The target is a Macro domain-containing protein from Savagea.

Target sequence: MIEYVNLDIFKSKADAIVNPVNTVGVMGAGLAKLFAERYPKMEKEYVQLCEDGKLRVGMLHWYESDDYWLVNFPTKAHYENLSKLAYIEAGLKTFVATYKNYPIESISFPQLGSGLGGLVWEDVRQLMERYLQDLPLHIYIHVPPFHDA

Starting antibody Fv, numbered sequentially along each chain: VH: DVQLQESGPSLVKPSQTLSLTCSVTGDSVTSNIWSWIRKFPGNRLEYMGFVTPEGETYYNPSLKSRISITRDTSKNQYYLDLNSVTTEDTATYYCANGGFTYWGQGTLVTVSA VL: DIVLTQSPATLSVTPGNSVSLSCRASQSVSFLLHWYQQKSHESPRLLIKYADELLSGIPSRFSGSGSGTDFTLSINSVETEDFGMYFCQQKRDSPFTFGGGTKLEIK

The two are predicted to dock like this:
Amino acid sequence: MIEYVNLDIFKSKADAIVNPVNTVGVMGAGLAKLFAERYPKMEKEYVQLCEDGKLRVGMLHWYESDDYWLVNFPTKAHYENLSKLAYIEAGLKTFVATYKNYPIESISFPQLGSGLGGLVWEDVRQLMERYLQDLPLHIYIHVPPFHDA
Amino acid sequence: DVQLQESGPSLVKPSQTLSLTCSVTGDSVTSNIWSWIRKFPGNRLEYMGFVTPEGETYYNPSLKSRISITRDTSKNQYYLDLNSVTTEDTATYYCANGGFTYWGQGTLVTVSA
Amino acid sequence: DIVLTQSPATLSVTPGNSVSLSCRASQSVSFLLHWYQQKSHESPRLLIKYADELLSGIPSRFSGSGSGTDFTLSINSVETEDFGMYFCQQKRDSPFTFGGGTKLEIK
């Protein structure tokens, strides 16, 4: 079941929250930077995995913090438009195949792959719904509120 | 057991392209992040860029798109191309893995007319 | 770019004495600070990663400390093979910048 919400992902009631990352080991900007500030031990493990070539597109990094399962989800690695959608699809396939290994009943996703030119949220949203809508999980997709200006 | 070795010309003329090869043994060029670093006269180190397992590249902005890093999976090699060189590009060039636990021995490239 | 300032630029020491080398970052790099040794005509060698994790095979007289912006490499009882250049590097943010180095030389 998918529910669209407009609250801060760090205020989620879900068991897990998804952090969009790259495969090179830098949580230096945007949402990833906020994750790094809140979860320094997770950041250290993520950096080590990237440096060792053990976190690549189509893999997921699950980390148990004090409050959430954190899921580092690579969305950046190659050829902007097609490669970004293909990377998101690869990660979603892995999520579907592996989420049952973790004790979660709910998960929060950000708008994967948005904020960089070339990806239309509607295309990403359709992809996410294709893989996630029939899962026996409570899935929250966090979207920004409408801006009055 | 991972070994890296740089090869290429030791002398390049200004305005030409500097081209170097890193040969990798003991690991695959598609299984890790592979980097280029250079050391200028006077002991200043500069991180130039890298290529990821997926083939994505990241370049130091100071190189202003003069840099290209590519690889050949059949030869297990990756490459540095630096366009439009000047005497300020004279340096010892190193290849290294993403964790910097393995380095090549370095190759000095002099840019001189 | 994150600027790393190493001090002193040169440190003269008699073997057997202990030393500390400083690296300061222009903004927080958290724990993502590494230390390298480079001897004459050799490649850099990673000594310490993540501020304080000593790599396998590096003598226990080396240690690292600090977080955020201020970092220290310590060598307890310097040996003759320790002389050379020492560099810090941050990997918090691209480009991954290096400090200017500290030369450790015999007194």

All structures and effects described here are computed predictions, not measurements.

The first mutant, light S94L, replaces a CDR-L3 serine that has no consistent contact with the target. Owing to this change, the complex is predicted to strengthen, and the mutant becomes the current lead. Leu94 rests against target Tyr79, so the gain probably comes from covering an aromatic surface that serine is too small and polar to use.

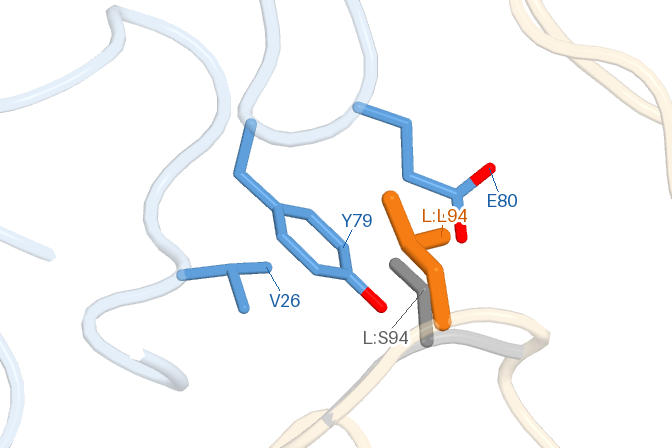
Light S94L near target Val26, Tyr79 and Glu80, with the old side chain in gray, the new one in orange and target residues in blue. Dashes in these pictures mark polar contacts in a single prediction; the discussion ignores those that don't recur across predictions.

Heavy Y58W + light K49Y alters a CDR-H2 tyrosine lying against target His78 and Glu80, and a framework lysine that grazes target Gln48. In this mutant, predicted recognition of the target is far poorer. Trp58 keeps both contacts and adds a hydrogen bond to Glu80, while Tyr49 still grazes Gln48. The contacts do not explain the loss, and both changes are dropped.

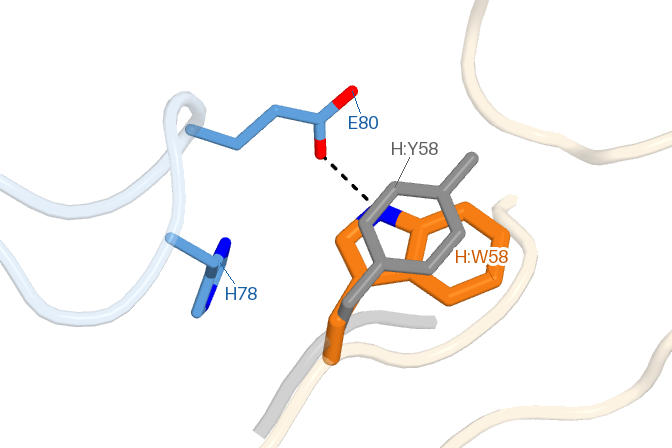
Heavy Y58W beside target His78 and Glu80.

In heavy S31D + light R92H, the CDR-H1 serine brushes target Asp52, Gly53 and Arg56, and the CDR-L3 arginine forms a salt bridge with target Glu43. Following these changes, the modelled complex is less stable, so the lead stands. Asp31 gains a salt bridge to Arg56, but the shorter, mostly neutral His92 only skims target Val26. The new ion pair may not repay the lost one.

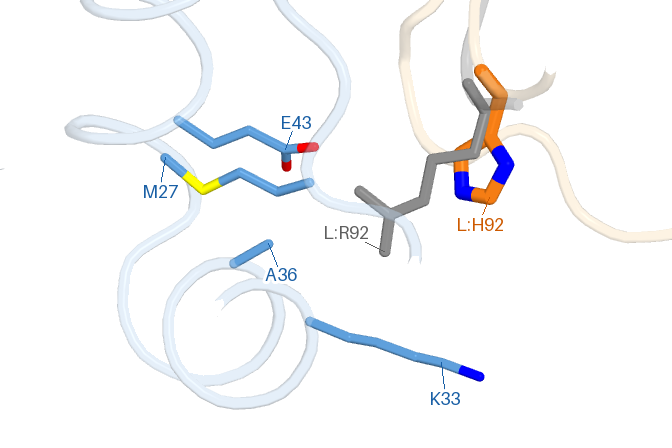
Light R92H with target Met27, Lys33, Ala36 and Glu43.

Heavy T30D + light F31I changes a CDR-H1 threonine whose backbone hydrogen-bonds to target Arg56, and a CDR-L1 phenylalanine that covers target Glu43 and Lys44. The complex is predicted to stay about as strong, and the lead is retained. Asp30 hardly reaches Arg56, while Ile31 keeps only the Lys44 contact. The hydrogen bond and the ring's wider coverage therefore seem dispensable.

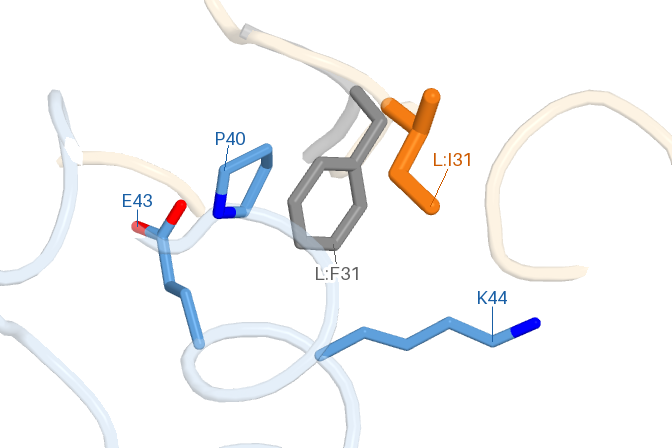
Light F31I near target Pro40, Glu43 and Lys44.

Light F31H + R92Y replaces two residues that meet target Glu43: the phenylalanine lying across it and Lys44, and the arginine paired with its charge. Computed recognition is far poorer, and the mutant is discarded. No reliable binding arrangement emerges, so new contacts cannot be read. Removing a positive charge beside Glu43 again is a plausible cause, although the more polar His31 may contribute.

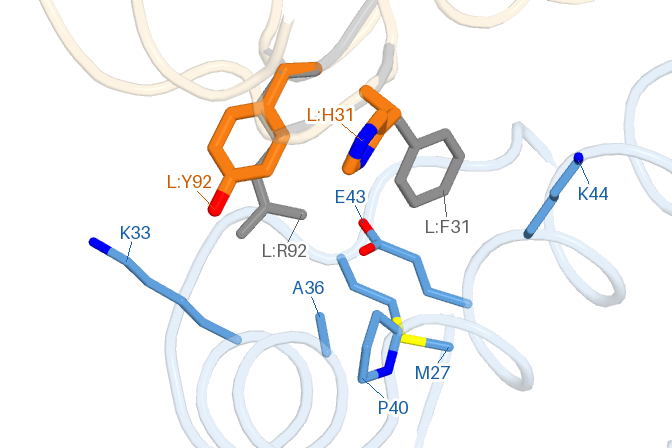
Light F31H + R92Y, superimposed on the earlier design's pose, with target residues including Met27, Pro40, Glu43 and Lys44.

Heavy G99D + light Y50L changes a CDR-H3 glycine at the edge of target Glu51, and a CDR-L2 tyrosine that lies along target Lys44, Val47 and Gln48 and hydrogen-bonds to Glu51. Following these changes, the predicted complex is far less stable, and neither is kept. The antibody's placement is uncertain. Leucine lacks tyrosine's broad ring and hydroxyl, and aspartate could repel Glu51, so either might be responsible.

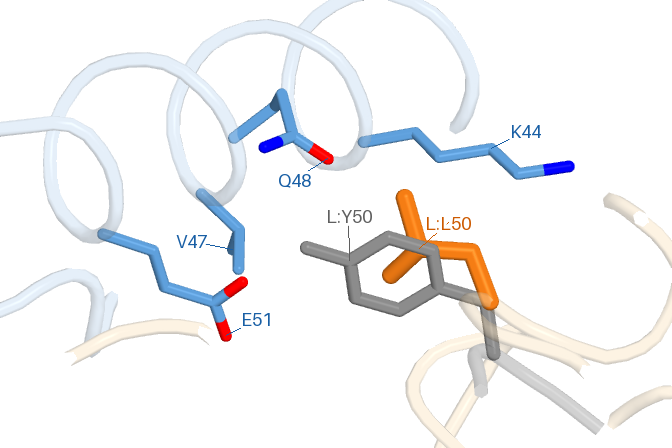
Light Y50L with target Lys44, Val47, Gln48 and Glu51.

Heavy Y58L + light F96Y alters the tyrosine against target His78 and Glu80, and a CDR-L3 phenylalanine resting on target Val26. Owing to this pair, the modelled complex weakens, and the lead stays. Leu58 keeps its neighbors and adds target Tyr79, but Tyr96 only brushes target Val24 and Val26, and heavy Glu54 loses its packing on target Val57. A hydroxyl may fit poorly between the valines, though the loss of the ring at heavy 58 could also matter.

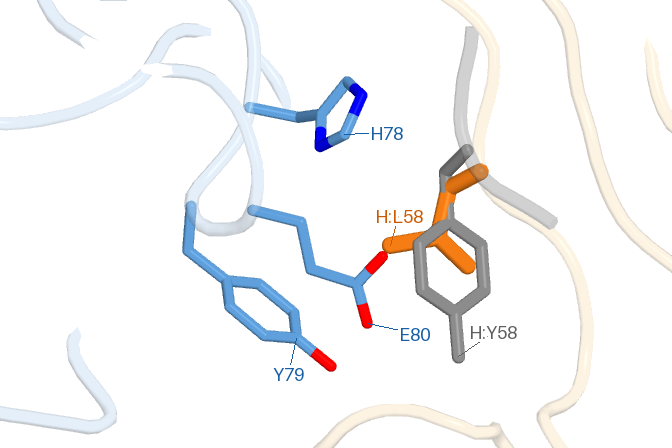
Heavy Y58L beside target His78, Tyr79 and Glu80.

In heavy N32R + T57L, the CDR-H1 asparagine grazes target Glu51, and the CDR-H2 threonine hydrogen-bonds through its backbone to target His78. Predicted recognition is essentially intact, and the lead is unchanged. Leu57 preserves the backbone bond, and Arg32 forms a salt bridge with target Asp52. However, heavy Glu54 lets go of target Val57 and heavy Glu56 loses its salt bridge to target Lys84, so gains and losses may cancel.

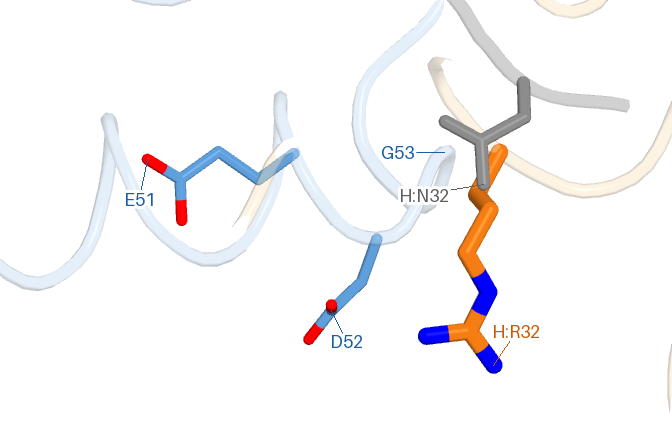
Heavy N32R near target Glu51, Asp52 and Gly53.

Light K91N + R92K replaces two CDR-L3 residues that form salt bridges with target Glu51 and Glu43, respectively. Following these changes, the complex is expected to be about equally stable, and the lead stands. Lys92 maintains the Glu43 bridge, suggesting that positive charge matters more there than arginine itself. Asn91 hydrogen-bonds to Glu51, while light Lys49 takes over the ionic pairing, which may compensate.

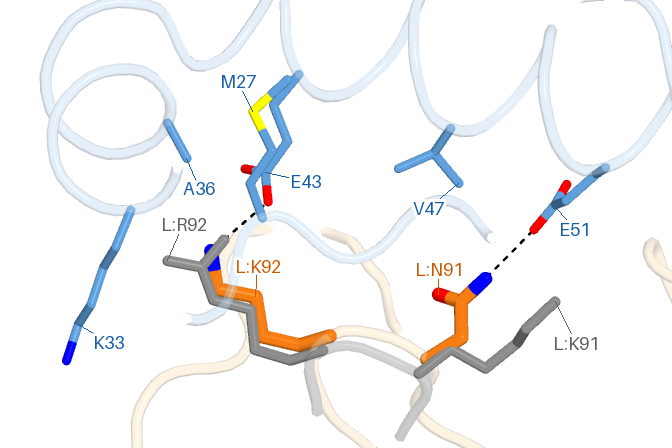
Light K91N + R92K with target residues including Glu43, Val47 and Glu51.

Heavy T57N + light R92Q changes the threonine whose backbone bonds to target His78 and the arginine paired with target Glu43. Owing to these changes, the predicted complex weakens greatly, and both are dropped. The model finds no dependable binding position. Since heavy 57 has tolerated leucine, suspicion falls on the neutral Gln92: every mutant lacking a full positive charge there has fared worse, though always with a second change.

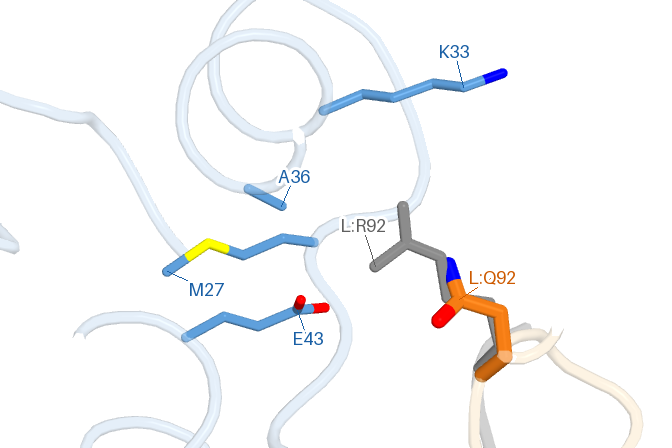
Light R92Q with target Met27, Lys33, Ala36 and Glu43.

Heavy P53Q + G98L replaces a CDR-H2 proline that skims target Arg56 and a CDR-H3 glycine that skims target Glu51. In this mutant, predicted recognition is better, and it becomes the current lead. Gln53 lies against Arg56 and hydrogen-bonds to the backbone of target Gly53, as heavy Asn32 now does too. Leu98 reaches target Val24 and Glu51. Both larger side chains probably fill unused space, but their contributions cannot be separated.

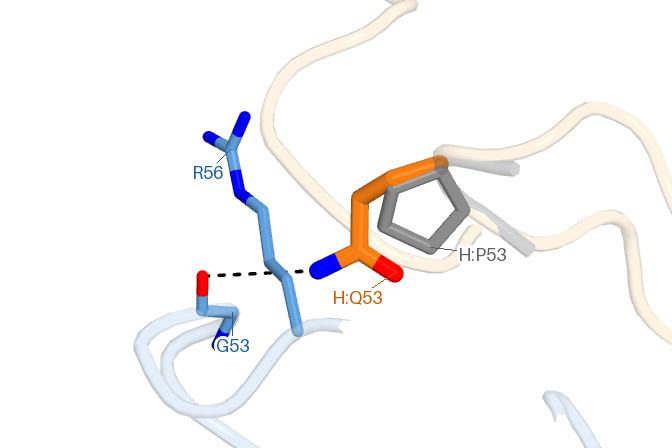
Heavy P53Q beside target Gly53 and Arg56.

In heavy T52S + light Y50E, the CDR-H2 threonine lightly touches target Val24 and Ala77, while the tyrosine covers target Lys44 and Val47 and hydrogen-bonds to Gln48 and Glu51. Following these changes, the computed complex is less stable, and the lead is retained. Ser52 brushes only Ala77. Light Glu50 still meets Lys44 but loses the tyrosine's other interactions and brings a negative charge close to Glu51, a likely source of repulsion.

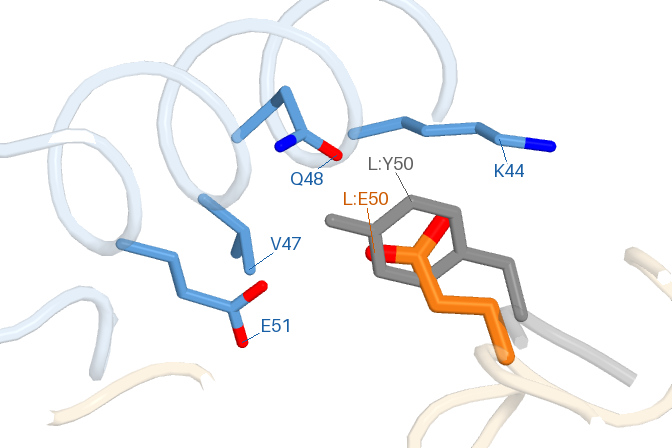
Light Y50E with target Lys44, Val47, Gln48 and Glu51.

Heavy T57A + light D93G trims the threonine whose backbone bonds to target His78, and a CDR-L3 aspartate that grazes target Val26. The modelled complex stays about as strong, and neither change is adopted. Ala57 keeps the bond, which needs no particular side chain, and Gly93 still grazes Val26. Neither original side chain appears to contribute much.

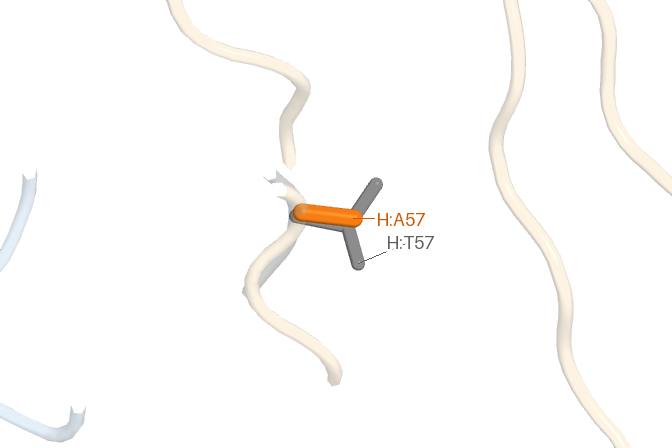
Heavy T57A, with no target residue near enough to be drawn.

Heavy T52S alone removes a methyl group from the threonine bordering target Val24 and Ala77. Predicted recognition is about the same, so the lead stands. Ser52 still brushes Ala77, although heavy Gln53 loses its hydrogen bond to target Gly53. The tolerance of this change points to light Y50E as the cause of the earlier pair's decline.

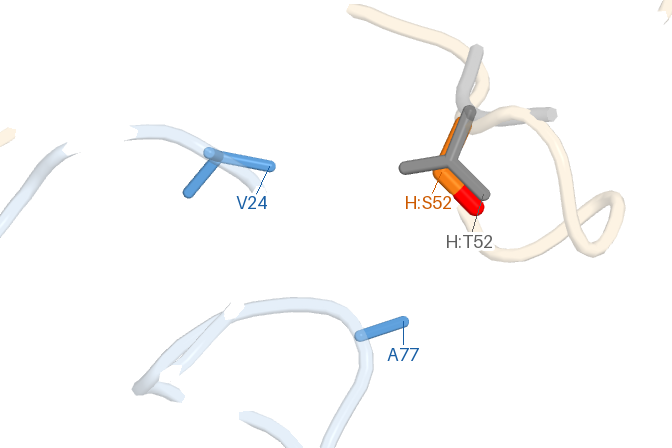
Heavy T52S near target Val24 and Ala77.

Heavy I33T + W34R changes two CDR-H1 residues, an isoleucine resting on target Val24 and a tryptophan with no consistent target contact. Following these changes, the predicted complex is more stable, and the mutant becomes the current lead. Their own contacts do not explain this, since Thr33 only skims Val24 and Arg34 makes no lasting contact. The effect may be indirect: heavy Leu98 now reaches target Cys50, heavy Gln53 settles against target Gly53, and heavy Asn32 moves its hydrogen bond to the backbone of target Glu51.

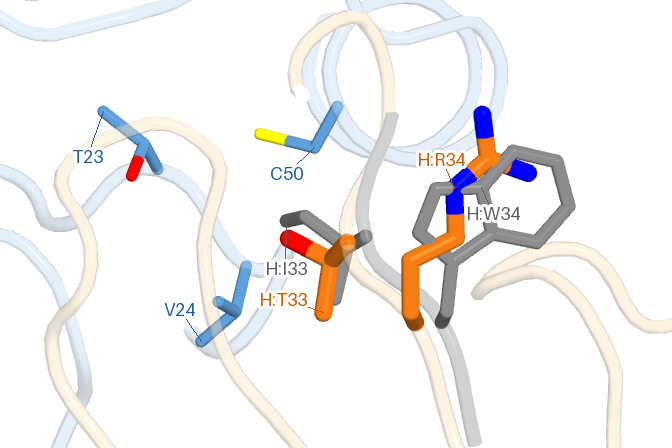
Heavy I33T + W34R with target Thr23, Val24 and Cys50.

Heavy L98A + light D93E alters the leucine that fits against target Val24, Cys50 and Glu51, and the aspartate bordering target Val26 and Tyr79. Owing to this pair, the complex is predicted to weaken, and both changes are dropped. Ala98 retains only Glu51, whereas light Glu93 makes the same faint contacts as aspartate. Lost hydrophobic packing at heavy 98 is the likelier cause.

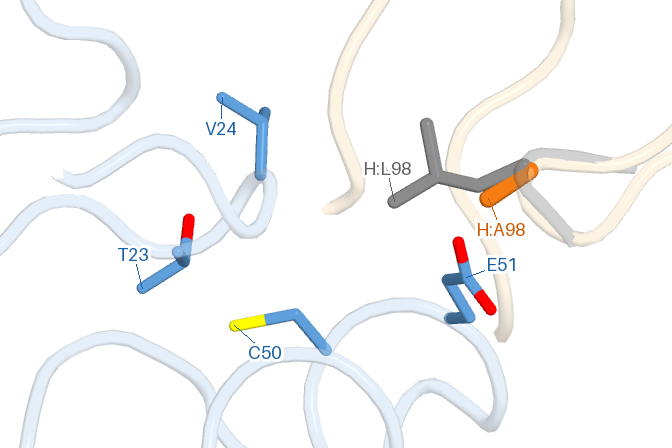
Heavy L98A near target Thr23, Val24, Cys50 and Glu51.

Light L32Y replaces a CDR-L1 leucine resting on target Val47. In this mutant, predicted recognition is far poorer, and the lead stays. Tyr32 keeps Val47 and adds packing and a hydrogen bond with target Glu43, but light Phe31 loses Glu43 and heavy Leu98 loses target Cys50. The larger ring probably displaces neighboring contacts, costing more than its hydrogen bond returns.

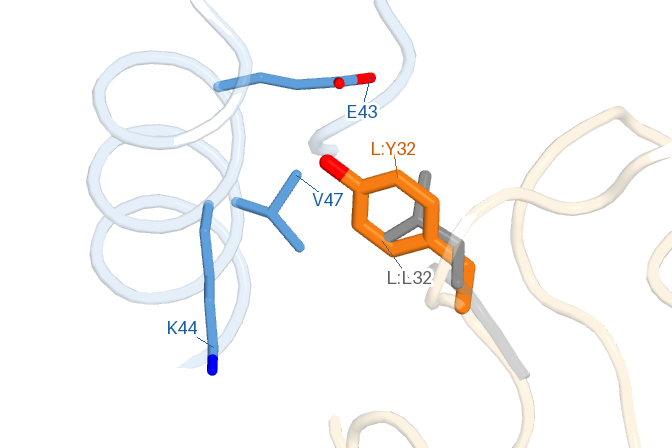
Light L32Y beside target Glu43, Lys44 and Val47.

The best design overall carries light S94L and heavy I33T + W34R + P53Q + G98L. Its interface is confidently modelled, and it is predicted to bind far better than the starting antibody.

Final sequence: VH: DVQLQESGPSLVKPSQTLSLTCSVTGDSVTSNTRSWIRKFPGNRLEYMGFVTQEGETYYNPSLKSRISITRDTSKNQYYLDLNSVTTEDTATYYCANLGFTYWGQGTLVTVSA VL: DIVLTQSPATLSVTPGNSVSLSCRASQSVSFLLHWYQQKSHESPRLLIKYADELLSGIPSRFSGSGSGTDFTLSINSVETEDFGMYFCQQKRDLPFTFGGGTKLEIK

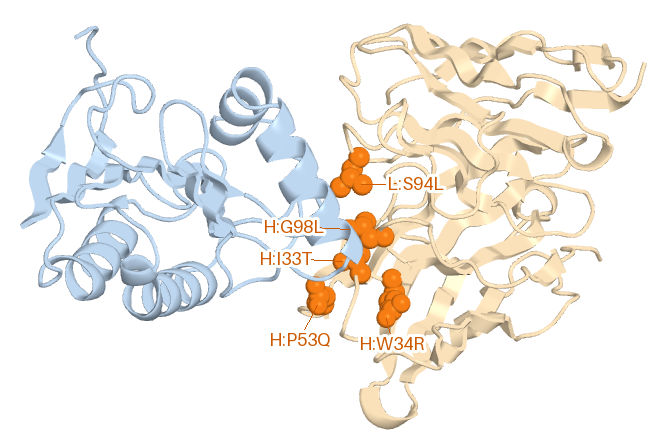
The whole final complex, with the target in pale blue, the antibody in pale orange and side chains that differ from the start as orange spheres.

For this target, the predictions favor hydrophobic side chains that fill gaps without crowding: leucine at light 94 against target Tyr79, at heavy 98 against Val24 and Cys50, and at light 32 against Val47, with phenylalanine at light 96 on Val26. Along the target helix from Lys44 to Glu51, they favor tyrosine at light 50 for both packing and hydrogen bonds, and a nearby lysine to pair with Glu51. Light 92 appears to need arginine or lysine, although in the final model its arginine bonds to the backbone of target Met27 instead of pairing with Glu43.

On the heavy chain, the favored design uses polar Asn32, Gln53 and Glu54 to bond to the target's backbone, Glu56 to pair with target Lys84, and Tyr58 to cover His78 and Glu80. Thr33 and Arg34 are supported only as a pair. The predictions argue against negative charge near target Glu51, a neutral residue at light 92, tyrosine's bulk at light 32, and new polar bonds made at the expense of existing contacts.